User: Which surface does this minibinder cover on its target, a DinB-like domain-containing protein from the Parcubacteria group?

Target: MDNDKQIRKYLLWILDGGDAHMNFDSILKDFPMNQINVVFPGSTYSFWGALEHVRRTQEDIIDFIENPKYKERKWPEDYWPRKEILASASDWNKTIKKYKQDLEILKKIITNPQTNLYEKIPHGSGQTVFREILLIVDHTSYQLGELATMRRVFGHWDITHE

Starting binder: GEEEFDKILKEIVYLIEERLPKVLPEGSPDGKEVKRFVDAFLEQVKNEEDPEEKLDRAKAFLNYLENVIEQAEKQQ

Reply: Mainly a target loop running from K83 to S88, and the start of the next helix. The binder's second and third helices gather F37, F61 and Y64 around target L86, while binder E33, R36 and R57 form salt bridges with target K83, E84 and D91, respectively. All structures and binding outcomes here come from computed models of the complex, not from measurements. Each variant is compared with the reference, the best design so far.

User: What does R36->G/F37->L do in the second helix?

Reply: It ranks far worse than the starting design. The swaps remove the salt bridge to target E84 and shrink the side chain lying against K83, E84 and L86. Glycine may also loosen the helix, but the variant has no reliable placement from which to read new contacts.

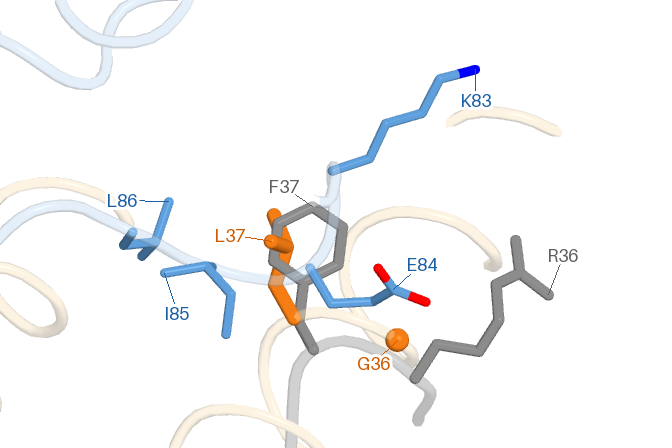
R36->G/F37->L beside target K83 to L86, with old side chains gray, new ones orange and target residues blue. In every panel, a dashed line is a polar contact in that particular model; a bond that most other predictions lack is treated as absent in the text.

User: And E53->L, in the third helix?

Reply: This swap is expected to reduce affinity. Binder E53 hydrogen-bonds to target S88, whereas leucine only grazes S90, and binder R57 also loses its bond to the target L86 backbone. Those polar links seem to outweigh any repulsion between E53 and nearby target D91.

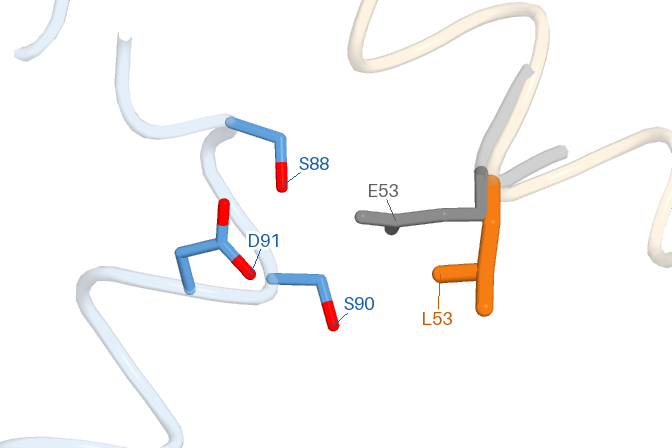
E53->L near target S88, S90 and D91.

User: How does D56->N/A60->G fare?

Reply: It ranks worse. Both original residues touch the target only lightly. N56 makes no lasting contact, and G60 just brushes target L86. Binder E43 gains a salt bridge to target R82, but R57 again loses its backbone bond, perhaps because glycine makes the third helix less steady.

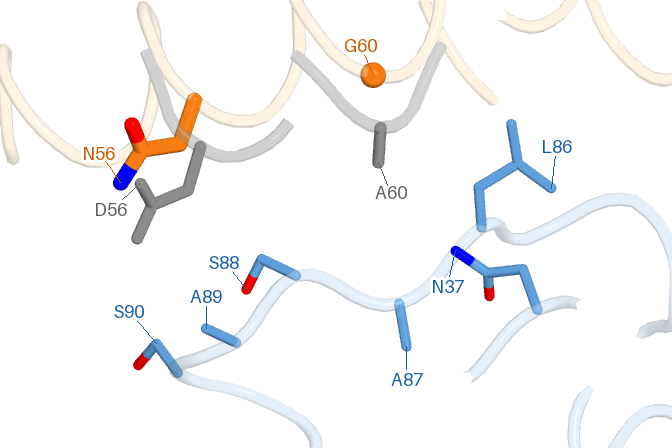
D56->N/A60->G with target N37 and L86 to S90.

User: What about E33->D/R36->F?

Reply: The variant is expected to be a much weaker binder. The shorter aspartate hardly reaches target K83, and phenylalanine rests on target E84 without pairing with its charge. Both salt bridges disappear with nothing new in exchange, which may explain the drop.

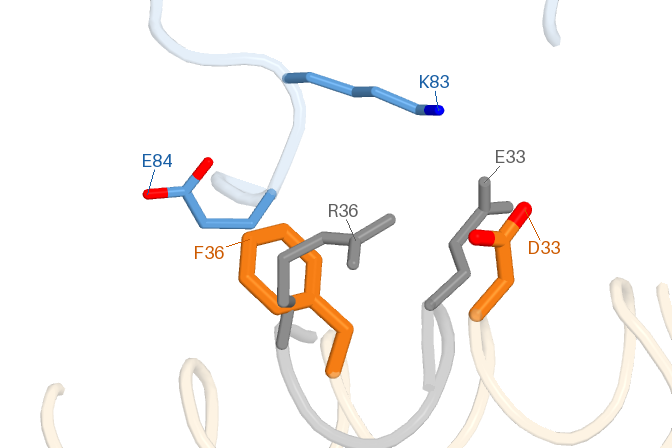
E33->D/R36->F facing target K83 and E84.

User: What happens with R57->W/A60->F?

Reply: It ranks far worse. Binder R57 holds both the backbone of target L86 and the charge of D91, a double role tryptophan cannot fill. Phenylalanine may also crowd the loop that A60 lightly touches. No dependable complex emerges, so either swap could be responsible.

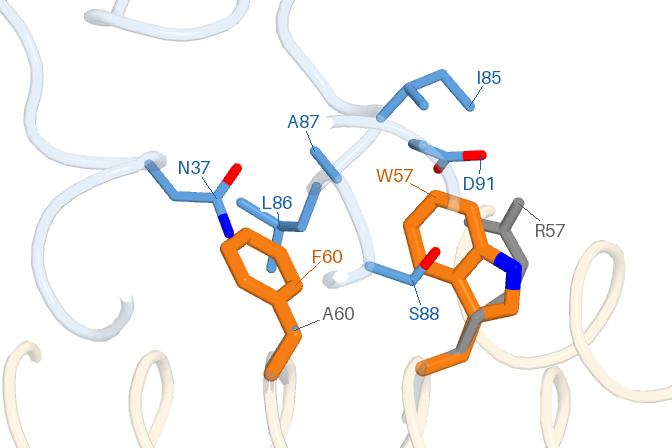
R57->W/A60->F laid onto the reference pose, near target N37, L86 and D91.

User: And F37->N/E53->N?

Reply: The pair is expected to reduce affinity sharply. A small polar group replaces the ring against target K83, E84 and L86, and the hydrogen-bond partner of target S88 changes too. Lost nonpolar packing is a plausible cause, though the binder's position is too uncertain to tell.

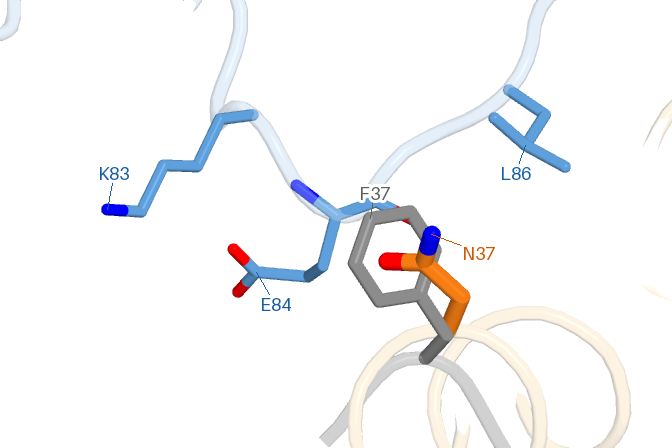
F37->N beside target K83, E84 and L86.

User: What comes of F37->I/N63->D?

Reply: This variant ranks better and becomes the reference. I37 keeps the packing on target E84 and L86 but leaves K83. On the third helix, D63 settles against target N34, which asparagine only skims, and binder N67 gains contact with target V38. The salt bridges from binder E33 and R36 are lost, so the grip appears to shift toward this second target patch. Neither swap can take the credit alone.

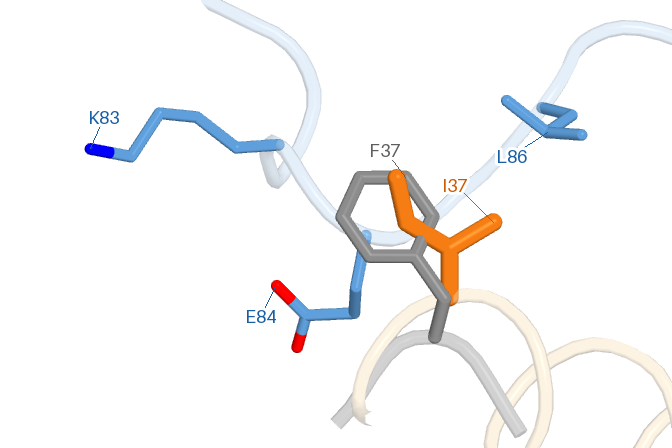
F37->I with target K83, E84 and L86.

User: How about D56->E/K59->Q?

Reply: It is expected to enhance affinity, and both swaps carry forward. Where D56 merely brushes target S88 and A89, the longer E56 hydrogen-bonds to the backbone of S90. Backbone amides at the start of a helix generally welcome a carboxylate. Binder position 59 has no lasting contact before or after, so E56 is the likelier contributor, although it is not tested alone.

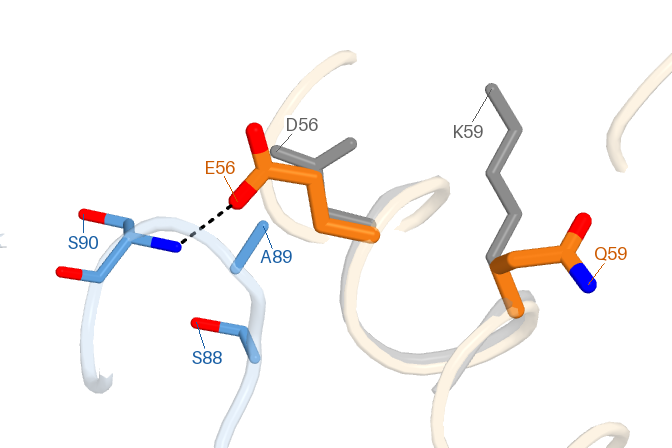
D56->E/K59->Q with target S88, A89 and S90.

User: What does R36->K do?

Reply: It ranks about the same, so the reference keeps arginine. Either side chain only grazes target E84. With the salt bridge already gone, the choice between these positive residues seems to matter little.

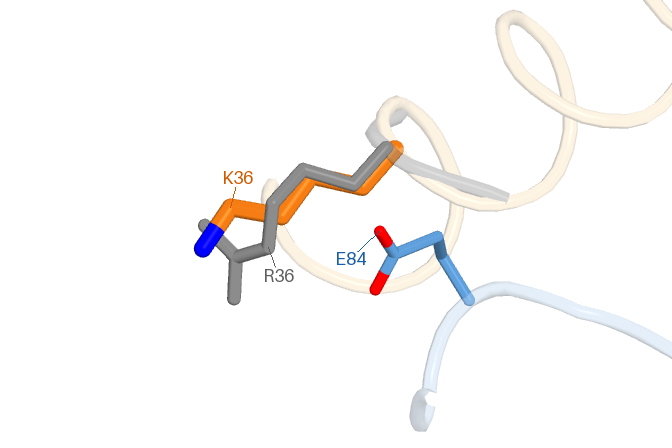
R36->K beside target E84.

User: And R36->K/I37->E?

Reply: This is expected to be a far weaker binder. K36 has no stable contact, while E37 still lies against target E84 and L86. Since the lysine alone is neutral, glutamate is the likely cause, presumably because it puts a negative charge beside both an acid and a nonpolar leucine.

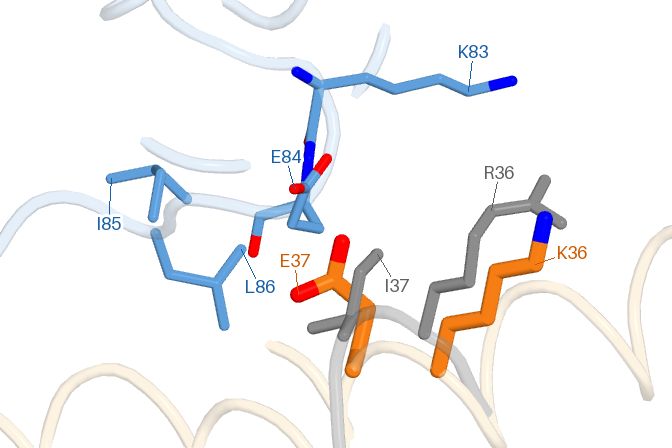
R36->K/I37->E along target K83 to L86.

User: Where does I37->Y/E56->T land?

Reply: It ranks far worse. Tyrosine adds packing on target K83, and the salt bridges from binder E33 and R36 return. However, T56 loses the bond to the target S90 backbone, and binder N67 loses the hydrogen bonds it makes to target N34 and Q35 in the reference. The recovered contacts apparently cannot compensate.

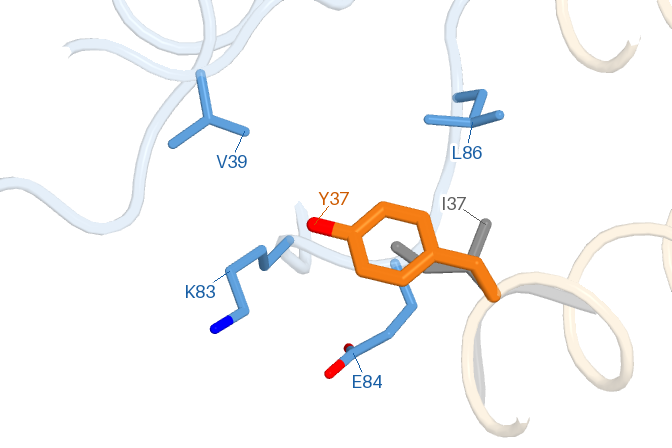
I37->Y among target V39, K83, E84 and L86.

User: What about E56->I/R57->L?

Reply: These swaps are expected to reduce affinity greatly. In the reference, the two residues bond to the backbone of target S90 and L86, and R57 also meets S88 and pairs with D91. Hydrocarbon side chains can supply none of those polar bonds, which may be why the binder finds no convincing position.

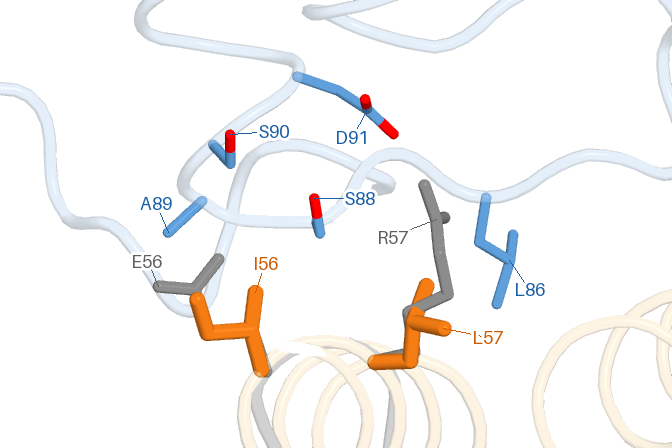
E56->I/R57->L laid onto the reference pose, near target L86, S88, S90 and D91.

User: How does I37->G/D63->L compare?

Reply: It ranks much worse. Glycine removes the side chain covering target E84 and L86, and leucine offers a nonpolar group where D63 meets polar target N34. Both patches may suffer, but the modelled complex is too uncertain to show how.

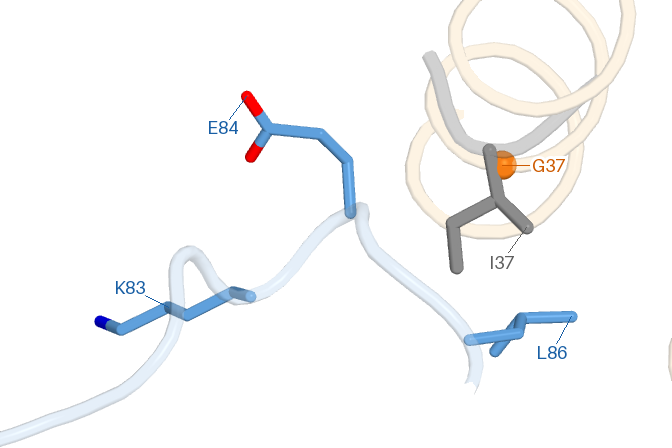
I37->G next to target K83, E84 and L86.

User: And F61->L, in the third helix?

Reply: It is expected to be a stronger binder, and it becomes the reference. Both phenylalanine and leucine sit against target L86, so the contacts do not explain the gain. The smaller side chain may simply fit more comfortably, and here the effect belongs to a single swap.

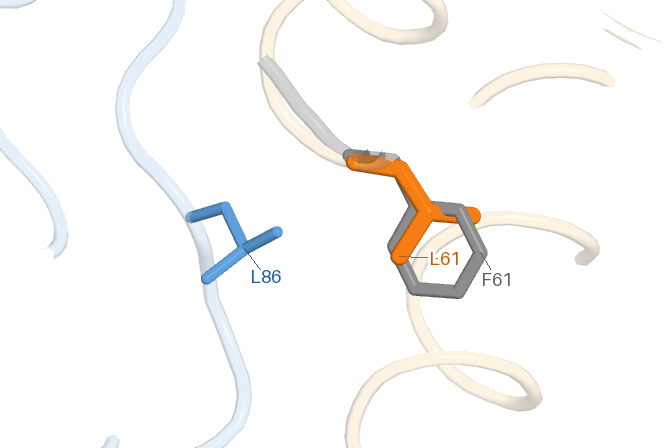
F61->L against target L86.

User: What follows from E56->K/N67->M?

Reply: The variant ranks far worse. Lysine reverses the charge that meets the target S90 backbone. Methionine gives up the amide of N67, a residue that bonds to target Q35 and the N34 backbone while resting on V38. Either loss could matter, and there is no trustworthy pose to separate them.

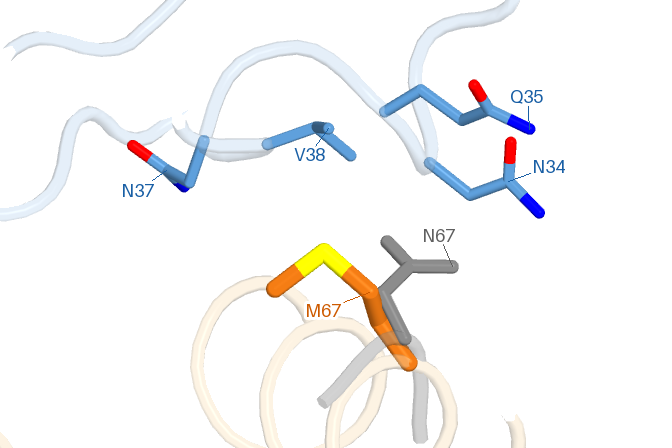
N67->M near target N34, Q35, N37 and V38.

User: What does I37->Y/D63->E give?

Reply: It is expected to be a much weaker binder. Tyrosine again reaches target K83, and the salt bridges to K83 and E84 reappear. Meanwhile E63 only skims target N34, and binder N67 comes off V38. Both tyrosine variants lose contacts on this patch, suggesting that a large ring at 37 draws the binder away from it, though each carries a second swap.

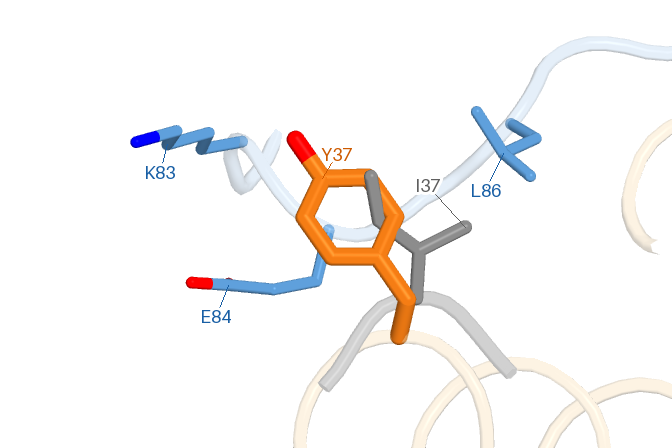
I37->Y beside target K83, E84 and L86.

User: And R36->K/A40->G?

Reply: It is expected to reduce affinity. Binder A40 rests on target E84, whereas neither G40 nor K36 holds a contact. Binder I37 and L61 lose their packing as F41 takes over against target E84 and L86. Given the earlier neutral result for lysine, the missing methyl group or a more flexible helix probably drives this rearrangement.

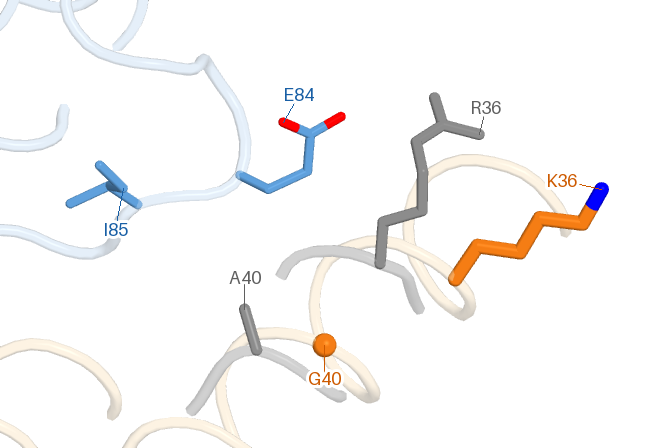
R36->K/A40->G with target E84 and I85.

User: Which design comes out best overall?

Reply: The one carrying F37->I/D56->E/K59->Q/F61->L/N63->D. It ranks far better than the start, and its interface is predicted with confidence.

Its sequence is: GEEEFDKILKEIVYLIEERLPKVLPEGSPDGKEVKRIVDAFLEQVKNEEDPEEKLERAQALLDYLENVIEQAEKQQ

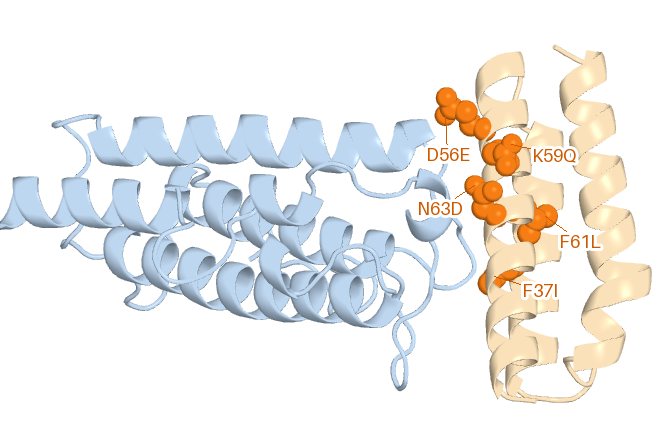
The whole final complex, with the target pale blue, the binder pale orange and side chains that differ from the start as orange spheres.

User: So what does this target want from a binder?

Reply: The predictions favor a nonpolar cradle for target L86, made of binder I37, L61 and Y64, with A40 against target E84. Leucine is preferred to phenylalanine at 61. Isoleucine looks best at 37, although every swap there comes paired with another.

Around that center, they favor polar side chains of suitable reach on the third helix. On one side, binder R57 links the target L86 backbone and D91, E53 bonds to target S88, and E56 reaches the target S90 backbone. On the other, the short binder residues D63 and N67 fit the patch of target N34, Q35 and V38. The salt bridges to target K83 and E84 appear dispensable when that patch is engaged.

Judging mostly from paired swaps, the predictions disfavor glycine in the contacting helices, an acid, a small polar residue or tyrosine at 37, a positive charge at 56, and nonpolar replacements for the hydrogen-bonding side chains at 53, 56, 57 and 67.